# A minibinder for a CENP-V/GFA domain-containing protein

The target, a CENP-V/GFA domain-containing protein from Lactobacillales: MNTYHCSCLCKAISFSVSLKNLSIEVCHCSMCRKMMGSSGFLGMECVGGITLTENAALHIYHSSDSGQRGFCQCCGTSLFYYFVPENKFFIPAGVIDDLPEEKVSMTAEIYYDNKPCYYEYVGETKKFTEADFQ

The starting binder, 81 residues long: GSEEEEKEILKQLEKIIEEKLSSEKVKEAFKELAKKMVKADDEEAYKLFYKFYKERKGEMSDQELGVLNLVYIQLREAKNQ

A model of the two together, with the target as the first chain:
């Protein structure tokens, strides 16, 4: 199980994670699109928790009945999504500094029925809609 | 962990609670939860955290709930060291 190092743009926040695998699951729900600003949330699932090493600028926003979102209050970098009901952390791939990018694959897209038509990810993904979670 | 380790972890969590929150009622509630979580194993600590979250989230601001999550994250870090 590999430990990966994460940081925000301004480096005021750093933390480490263990990843479940090197797969990206993209969430196209409206909250993820708004938090990320333009596209879906390209998230990587952790095993266990996160280990904060620098956290003075960390703000955690309670974004829904089930979700908490960590970001840097100095530079705005979105750092994690915590899904409270299952005790799971998801990290945007772009904040993982030592990620072996050539070994990462995008494997699934969730809330695909909420993806706008102005972007598309290349490759084959399993696609799940809102109905798949009801 | 040992009684000494639990006291040190609790001190760390209480520092976060005092520094990040303003409501004395909310501080007291979080400190009581922290005392229980420090004595619990990982699975029971999560159950305590989640029960508190589910039952009390309507009584707290989004900012206060973010601090609750920070307390839980710090607990997990401290117990894994």
């Amino acid at each position: 199980m590999n430990t990966y190092h994460c940081s925000c743009l301004c480096k005021a926040i750093s933390f480490s994670v263990s990843l479940k695998n090197l797969s990206i699951e993209v969430c196209h729900c409206s909250m993820c699109r708004k938090m990320m600003g333009s596209s879906g949330f390209l998230g990587m699932e952790c095993v266990g928790g996160i280990t904060l090493t620098e956290n003075a600028a960390l703000h955690i926003y309670h974004s829904s009945d089930s979700g908490q979102r960590g970001f840097c209050q100095c530079c705005g970098t979105s750092l994690f999504y915590y899904f409270v009901p299952e005790n799971k952390f998801f990290i945007p791939a772009g904040v993982i500094d030592d990620l072996p990018e050539e070994k990462v694959s995008m494997t699934a897209e969730i809330y695909y029925d909420n993806k706008p038509c102005y972007y598309e990810y290349v490759g084959e993904t399993k696609k799940f809609t809102e109905a798949d979670f009801q | 962990g040992s009684e000494e380790e639990e006291k040190e972890i609790l001190k760390q969590l209480e520092k976060i609670i005092e520094e990040k929150l303003s409501s004395e009622k909310v501080k007291e509630a979080f400190k009581e939860l922290a005392k229980k979580m420090v004595k619990a194993d990982d699975e029971e600590a999560y159950k305590l955290f989640y029960k508190f979250y589910k039952e009390r989230k309507g009584e707290m601001s989004d900012q206060e709930l973010g601090v609750l999550n920070l307390v839980y994250i710090q607990l997990r870090e401290a117990k894994n060291q």

The site spans several target strands and their adjoining loops. It offers nonpolar side chains, including Ile50, Leu52, Ile60, Phe80, Val84 and Phe89, and polar ones, including His62, Asp65, Gln68 and Asn87. The binder meets it with helices 3 and 4.

All structures and effects on binding here are computed rather than measured, so they may be mistaken. Each step makes one or two substitutions in the template, meaning the best design so far, and is compared with it.

## The two contact helices

Step 1. What happens with Leu70→Asn, in binder helix 4?

Prediction: The substitution is expected to reduce affinity. Leu70 only grazes target Leu52, Leu58 and Ile60, yet with Asn the binder cannot be placed reliably. An amide probably pays to shed its water beside these nonpolar side chains and gets little in return. Leu70 stays.

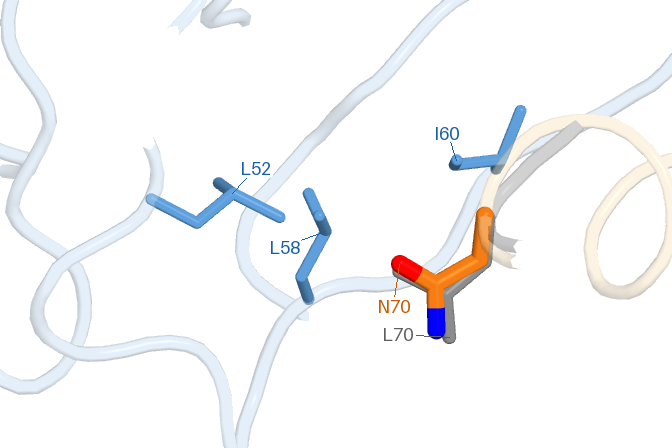
Leu70→Asn laid onto the template's pose, with the old side chain gray, the new one orange, and target Leu52, Leu58 and Ile60 blue. In every panel, a dashed line is a polar contact in that particular model; some don't hold up in repeat predictions, and the text doesn't count them.

Step 2. How does the binder fare with Tyr50→Phe in helix 3 and Gln81→Ile at its tail?

Prediction: The pair is expected to hurt. Tyr50 rests against target Val84 and Pro85, while Gln81 brushes target Thr51. The variant, which loses a hydroxyl and trades an amide for a hydrocarbon, has no dependable bound structure. Neither substitution can be blamed individually, and neither is kept.

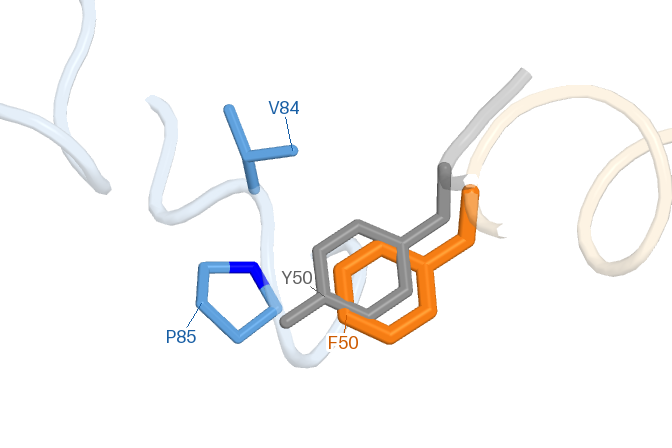
Tyr50→Phe beside target Val84 and Pro85.

Step 3. What about Asp62→Gln with Leu65→His, early in helix 4?

Prediction: Together they are predicted to stabilize the complex. Like Asp, Gln62 lies against target Tyr61 and His62, but its hydrogen bond goes to the backbone of that histidine. Binder His65 keeps the packing against target His62, without the old backbone hydrogen bond to target Gln68. Elsewhere, binder Arg76 gains packing, Asn69 loses some, and Tyr53 and Lys57 lose hydrogen bonds. The longer, neutral Gln may suit the strand's backbone, though its share is not isolated. Both substitutions enter the template.

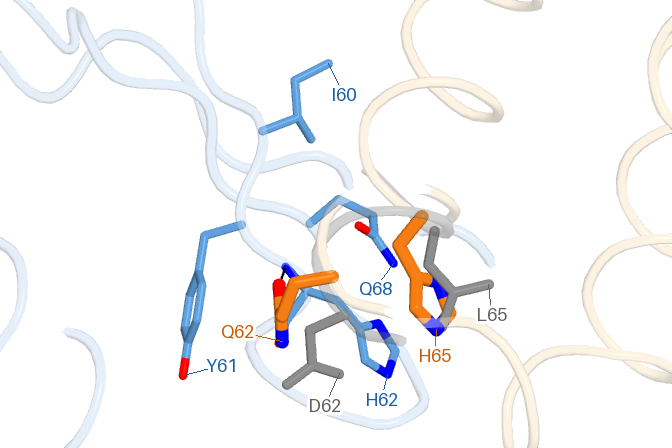
Asp62→Gln and Leu65→His with target Ile60, Tyr61, His62 and Gln68.

## The target loop from Val84 to Asn87

Step 4. What does Tyr46→Thr do in helix 3?

Prediction: It is predicted to be severely damaging. Tyr46 hydrogen-bonds to the backbone of target Val84 and Pro85 and leans on Asn87 in the same loop. With Thr, no convincing complex emerges. Thr also has a hydroxyl, but presumably holds it too near the helix to reach the loop. Tyr46 stays.

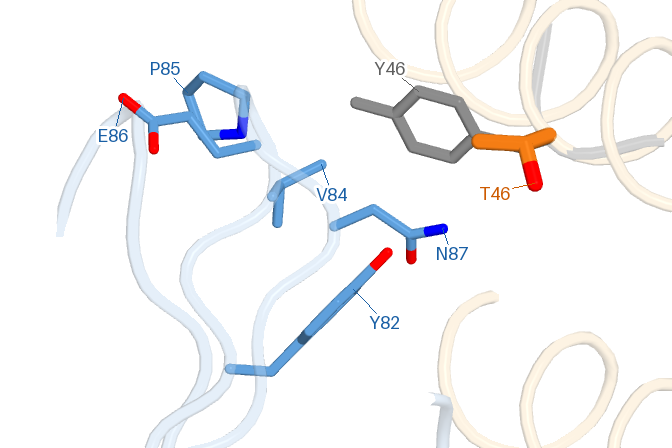
Tyr46→Thr laid onto the template's pose, near target Val84, Pro85 and Asn87.

Step 5. Helix 4 meets this loop too, so what follows from Arg76→Asn?

Prediction: The predicted effect is positive. Arg76 touches target Gly48 and Gly49 and hydrogen-bonds to target Asn87, whereas Asn76 makes no lasting contact. Binder Tyr72 gains packing against target Asn87, and binder Asn69 loses a hydrogen bond to target Gln68. These contacts do not readily explain the gain. Asn76 is carried forward.

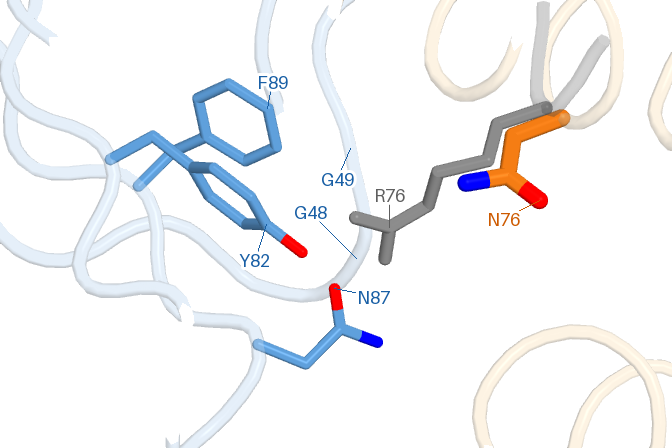
Arg76→Asn with target Gly48, Gly49 and Asn87.

## Helix 4 and the target's strands

Step 6. How does Ile73→Pro affect the complex?

Prediction: It is predicted to destabilize the complex greatly. Ile73 nestles among target Ile50, Leu52 and Phe89, and the Pro variant finds no clear placement. Proline lacks the backbone NH that a helix uses for hydrogen bonding, so it likely distorts helix 4 as well as giving up nonpolar packing. The template is unchanged.

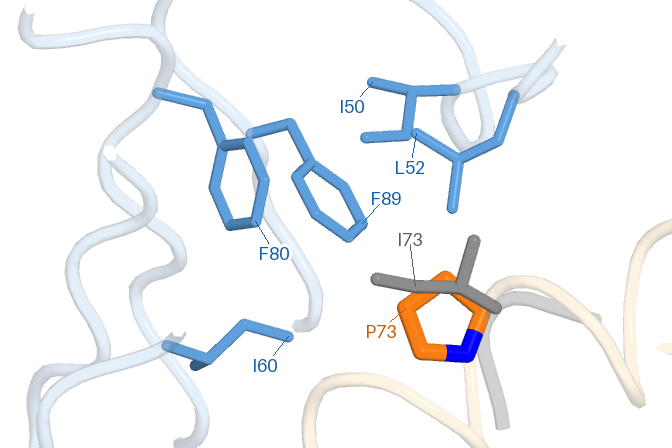
Ile73→Pro laid onto the template's pose, facing target Ile50, Leu52 and Phe89.

Step 7. What if two aromatic rings arrive together, through Gly66→Tyr and Ile73→Trp?

Prediction: They are expected to reduce affinity sharply. In the template, Gly66 scarcely reaches target Ile60, while Ile73 already fits against target Ile50, Leu52 and Phe89. The variant's binding mode is uncertain. Crowding is plausible, but this step alone cannot say at which position. Both substitutions are dropped.

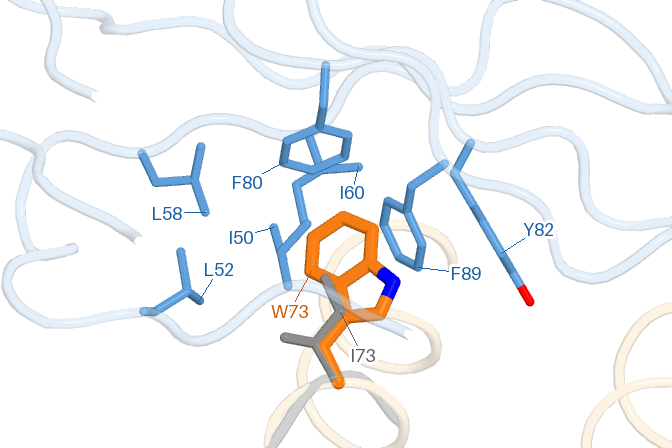
Ile73→Trp laid onto the template's pose, among target Ile50, Leu52, Phe80 and Phe89.

Step 8. And Gly66→Tyr by itself?

Prediction: The predicted effect is negative. Where Gly hardly meets the target, Tyr66 covers target His59 and Ile60 and hydrogen-bonds to the backbone of target Leu58. Binder Lys57, Asn69 and Ile73 also gain contacts, so the contacts do not account for the loss; perhaps accommodating the ring causes strain. The setback is smaller than in step 7, suggesting that Trp73 adds harm there. Gly66 stays.

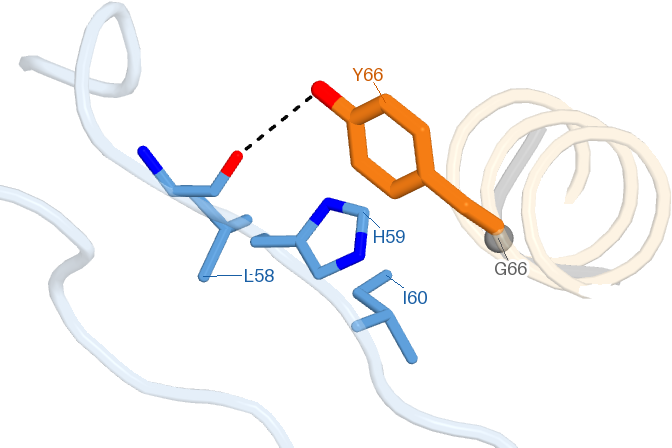
Gly66→Tyr beside target Leu58, His59 and Ile60.

Step 9. How does Gly66→Ser compare with the template?

Prediction: Ser is predicted to be tolerated, with no clear change. It settles against target Ile60 and hydrogen-bonds to that residue's backbone. Binder Asn69 gains a hydrogen bond to target Gln68, and binder Ile73 reaches target Phe80. A small side chain seems to fit here, although the added contacts bring no net benefit. The template keeps Gly66.

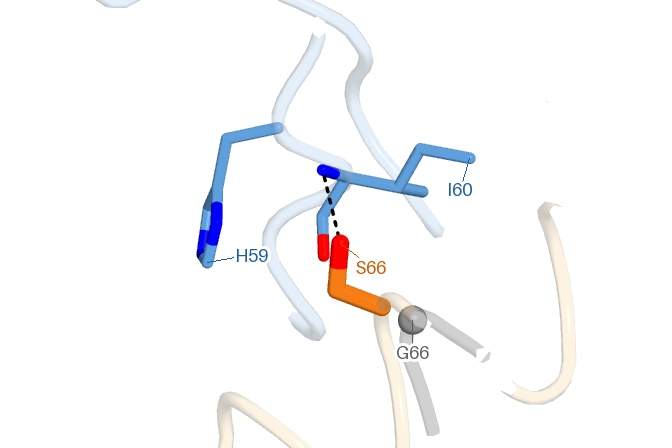
Gly66→Ser beside target His59 and Ile60.

Step 10. Farther along the helix, what comes of Glu77→Thr?

Prediction: This substitution is expected to enhance affinity. In the template, Glu77 contacts only target Thr51. Thr77 also packs against target Leu52 and hydrogen-bonds to its backbone, as Glu does in the starting design. Binder Ile73 gains target Phe80, and binder Asn80 hydrogen-bonds to target Thr51. A short polar side chain may let the helix sit snugly against the strand. Thr77 joins the template.

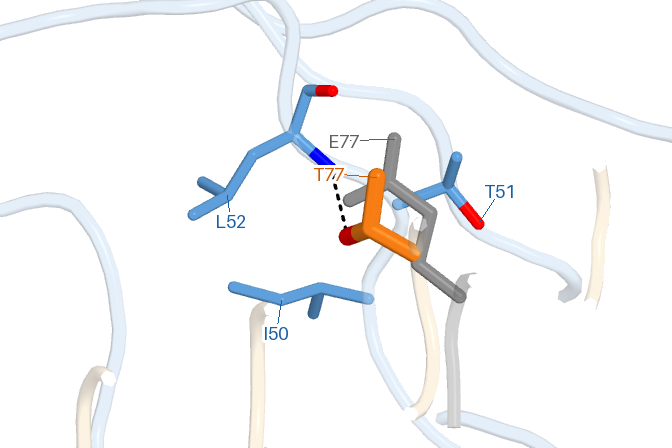
Glu77→Thr with target Ile50, Thr51 and Leu52.

Step 11. What is the effect of Gln62→Met combined with Ile73→Leu?

Prediction: The combination is expected to hurt badly. Met62 still touches target Tyr61 but loses both packing and the backbone hydrogen bond at target His62. Leu73 retains target Ile50, Phe80 and Phe89 but loses Leu52. Binder Leu70 gains a contact, while binder Tyr72 and Asn80 give up contacts. The missing amide, the shifted branch point of Leu, or both could be responsible. Neither substitution is kept.

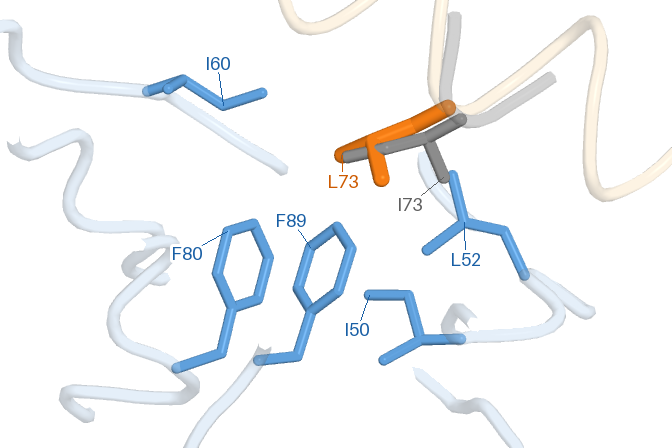
Ile73→Leu among target Ile50, Leu52, Phe80 and Phe89.

## Around target Tyr82

Step 12. Back in helix 3, how does Tyr46→Asn fare?

Prediction: The predicted effect is strongly negative. Tyr46 reaches target Asn87 and the backbone of Val84 and Pro85, whereas the Asn variant has no trustworthy bound arrangement. Asn, like Thr, can form hydrogen bonds, so the two results suggest that polarity is insufficient without the ring's length and packing surface. Tyr46 remains.

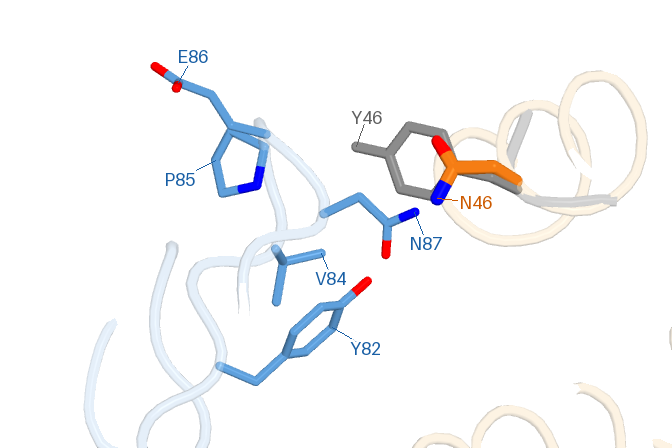
Tyr46→Asn laid onto the template's pose, near target Tyr82, Val84, Pro85 and Asn87.

Step 13. What happens when Phe49→Tyr in helix 3 accompanies Asn69→Leu in helix 4?

Prediction: The pair is predicted to be advantageous. Tyr49 keeps the contact with target Tyr82 but loses the one with Val84. Leu69 meets target Ile60, Gln68 and Tyr82, as Asn does, and adds Phe80. Leucine plausibly suits these largely nonpolar surroundings better than an amide, but the credit cannot be divided. Both pass into the template.

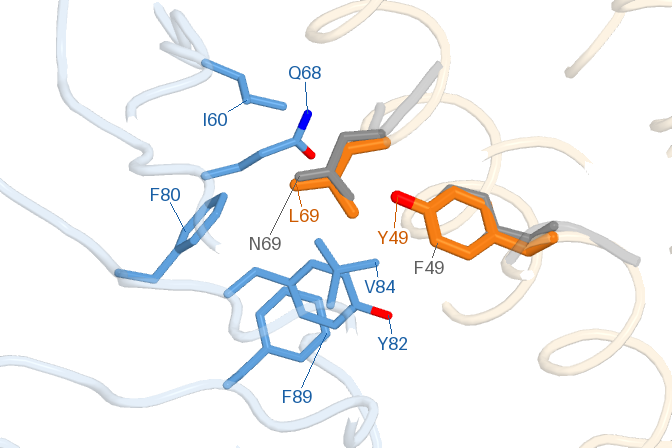
Asn69→Leu and Phe49→Tyr with target Ile60, Gln68, Phe80, Tyr82 and Val84.

## Across the site, from target Asp65 to Thr51

Step 14. What does Lys57→Leu do in helix 3?

Prediction: Affinity is expected to stay about the same. Lys57 forms a salt bridge with target Asp65 in the starting design but only skims it in this template, so there is probably little to lose with the charge. Leu57 rests against that aspartate, and binder Tyr49 gains a hydrogen bond to target Gln68. Lys57 is retained.

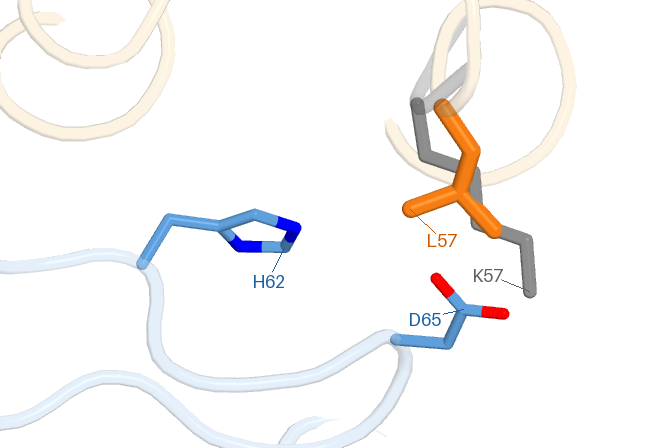
Lys57→Leu near target His62 and Asp65.

Step 15. How about His65→Gln together with Ile73→Val?

Prediction: They are predicted to destabilize the complex substantially. His65 lies against target His62 and, in this template, hydrogen-bonds to target Gln68. Gln65 keeps the packing but bonds to target His62 instead, and binder Tyr53 bonds there too. Val73 holds target Ile50, Leu52 and Phe89 but, being a carbon shorter, misses Phe80. Looser packing or the rearranged hydrogen bonds could explain the loss. The template stands.

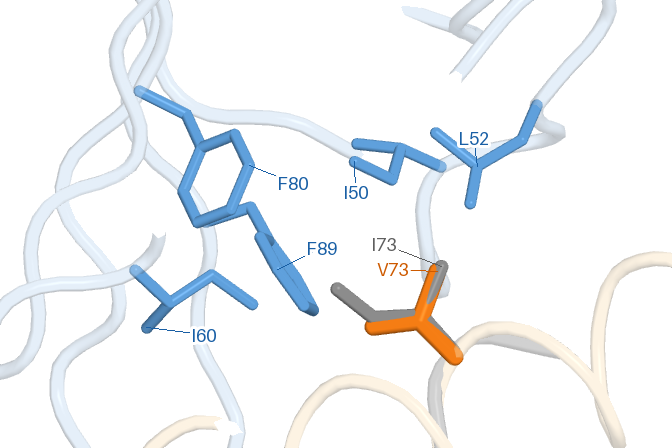
Ile73→Val among target Ile50, Leu52, Phe80 and Phe89.

Step 16. What is the result of Lys57→Ile?

Prediction: The predicted effect is neutral. Ile57 contacts target His62 and Asp65, where Lys only brushes the latter. As with Leu, extra packing at this polar spot appears to be worth little. The template keeps Lys57.

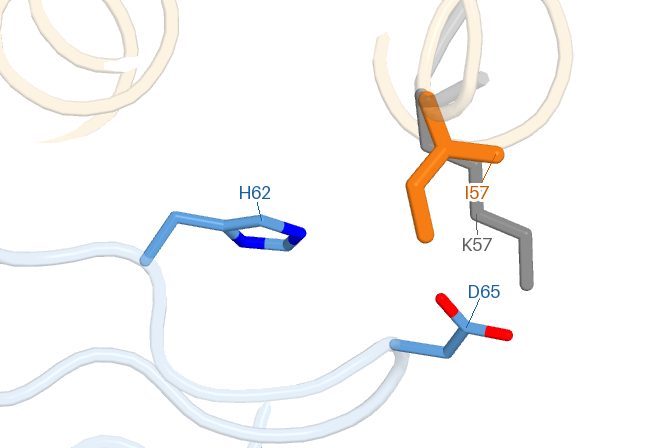
Lys57→Ile near target His62 and Asp65.

Step 17. How does the interface respond to Thr77→Trp?

Prediction: Trp is predicted to be damaging. It lies on target Thr51 and Thr53, forfeiting the packing and backbone hydrogen bond that Thr77 makes with target Leu52. Binder Ile73 also loses that leucine, although binder Leu70 gains target Asn55. The bulky ring may prop the helix away from the strand. Thr77 stays.

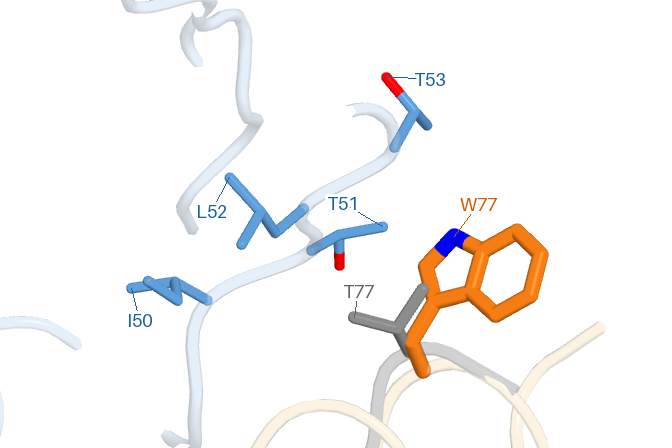
Thr77→Trp with target Ile50, Thr51, Leu52 and Thr53.

## The whole interface

The best design is the template from step 13: GSEEEEKEILKQLEKIIEEKLSSEKVKEAFKELAKKMVKADDEEAYKLYYKFYKERKGEMSQQEHGVLLLVYIQLNTAKNQ

It carries Phe49→Tyr, Asp62→Gln, Leu65→His, Asn69→Leu, Arg76→Asn and Glu77→Thr. Together these are expected to enhance affinity greatly over the start, and the interface is modelled with confidence.

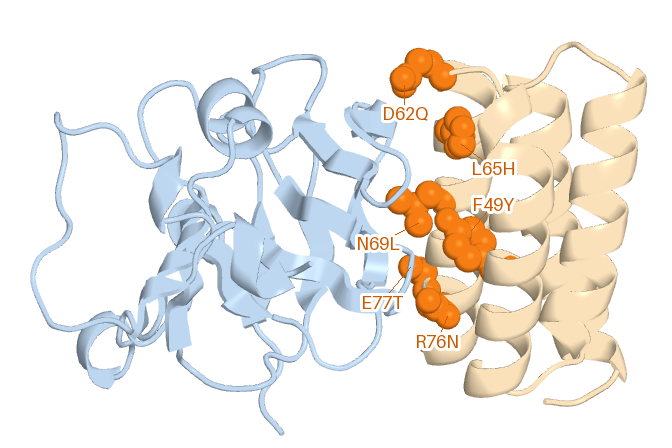
The whole final complex, with the target pale blue, the binder pale orange and side chains that differ from the start as orange spheres.

What does this target want from a binder? The predictions favor aliphatic side chains against its strands, with binder Ile73 on target Ile50, Leu52, Phe80 and Phe89, and binder Leu69 and Leu70 nearby. Every variant replacing Ile73 fares far worse, though only Pro is tried alone.

Around that patch, they favor polar groups that reach the target's backbone: a long aromatic Tyr at binder position 46, a compact Thr at 77, and Gln at 62. Binder Tyr49, Tyr50, Tyr53, His65 and Tyr72 add ring packing. The support for Gln62 with His65, and for Tyr49 with Leu69, applies to each as a pair. Binder position 57 accepts Lys, Leu or Ile, and 76 needs no direct contact.

The predictions argue against short polar residues at binder position 46, Asn at 70, proline at 73, and large rings at 66, 73 or 77. More contacts alone do not improve predicted binding, and side chains whose size and polarity match their surroundings appear to matter more.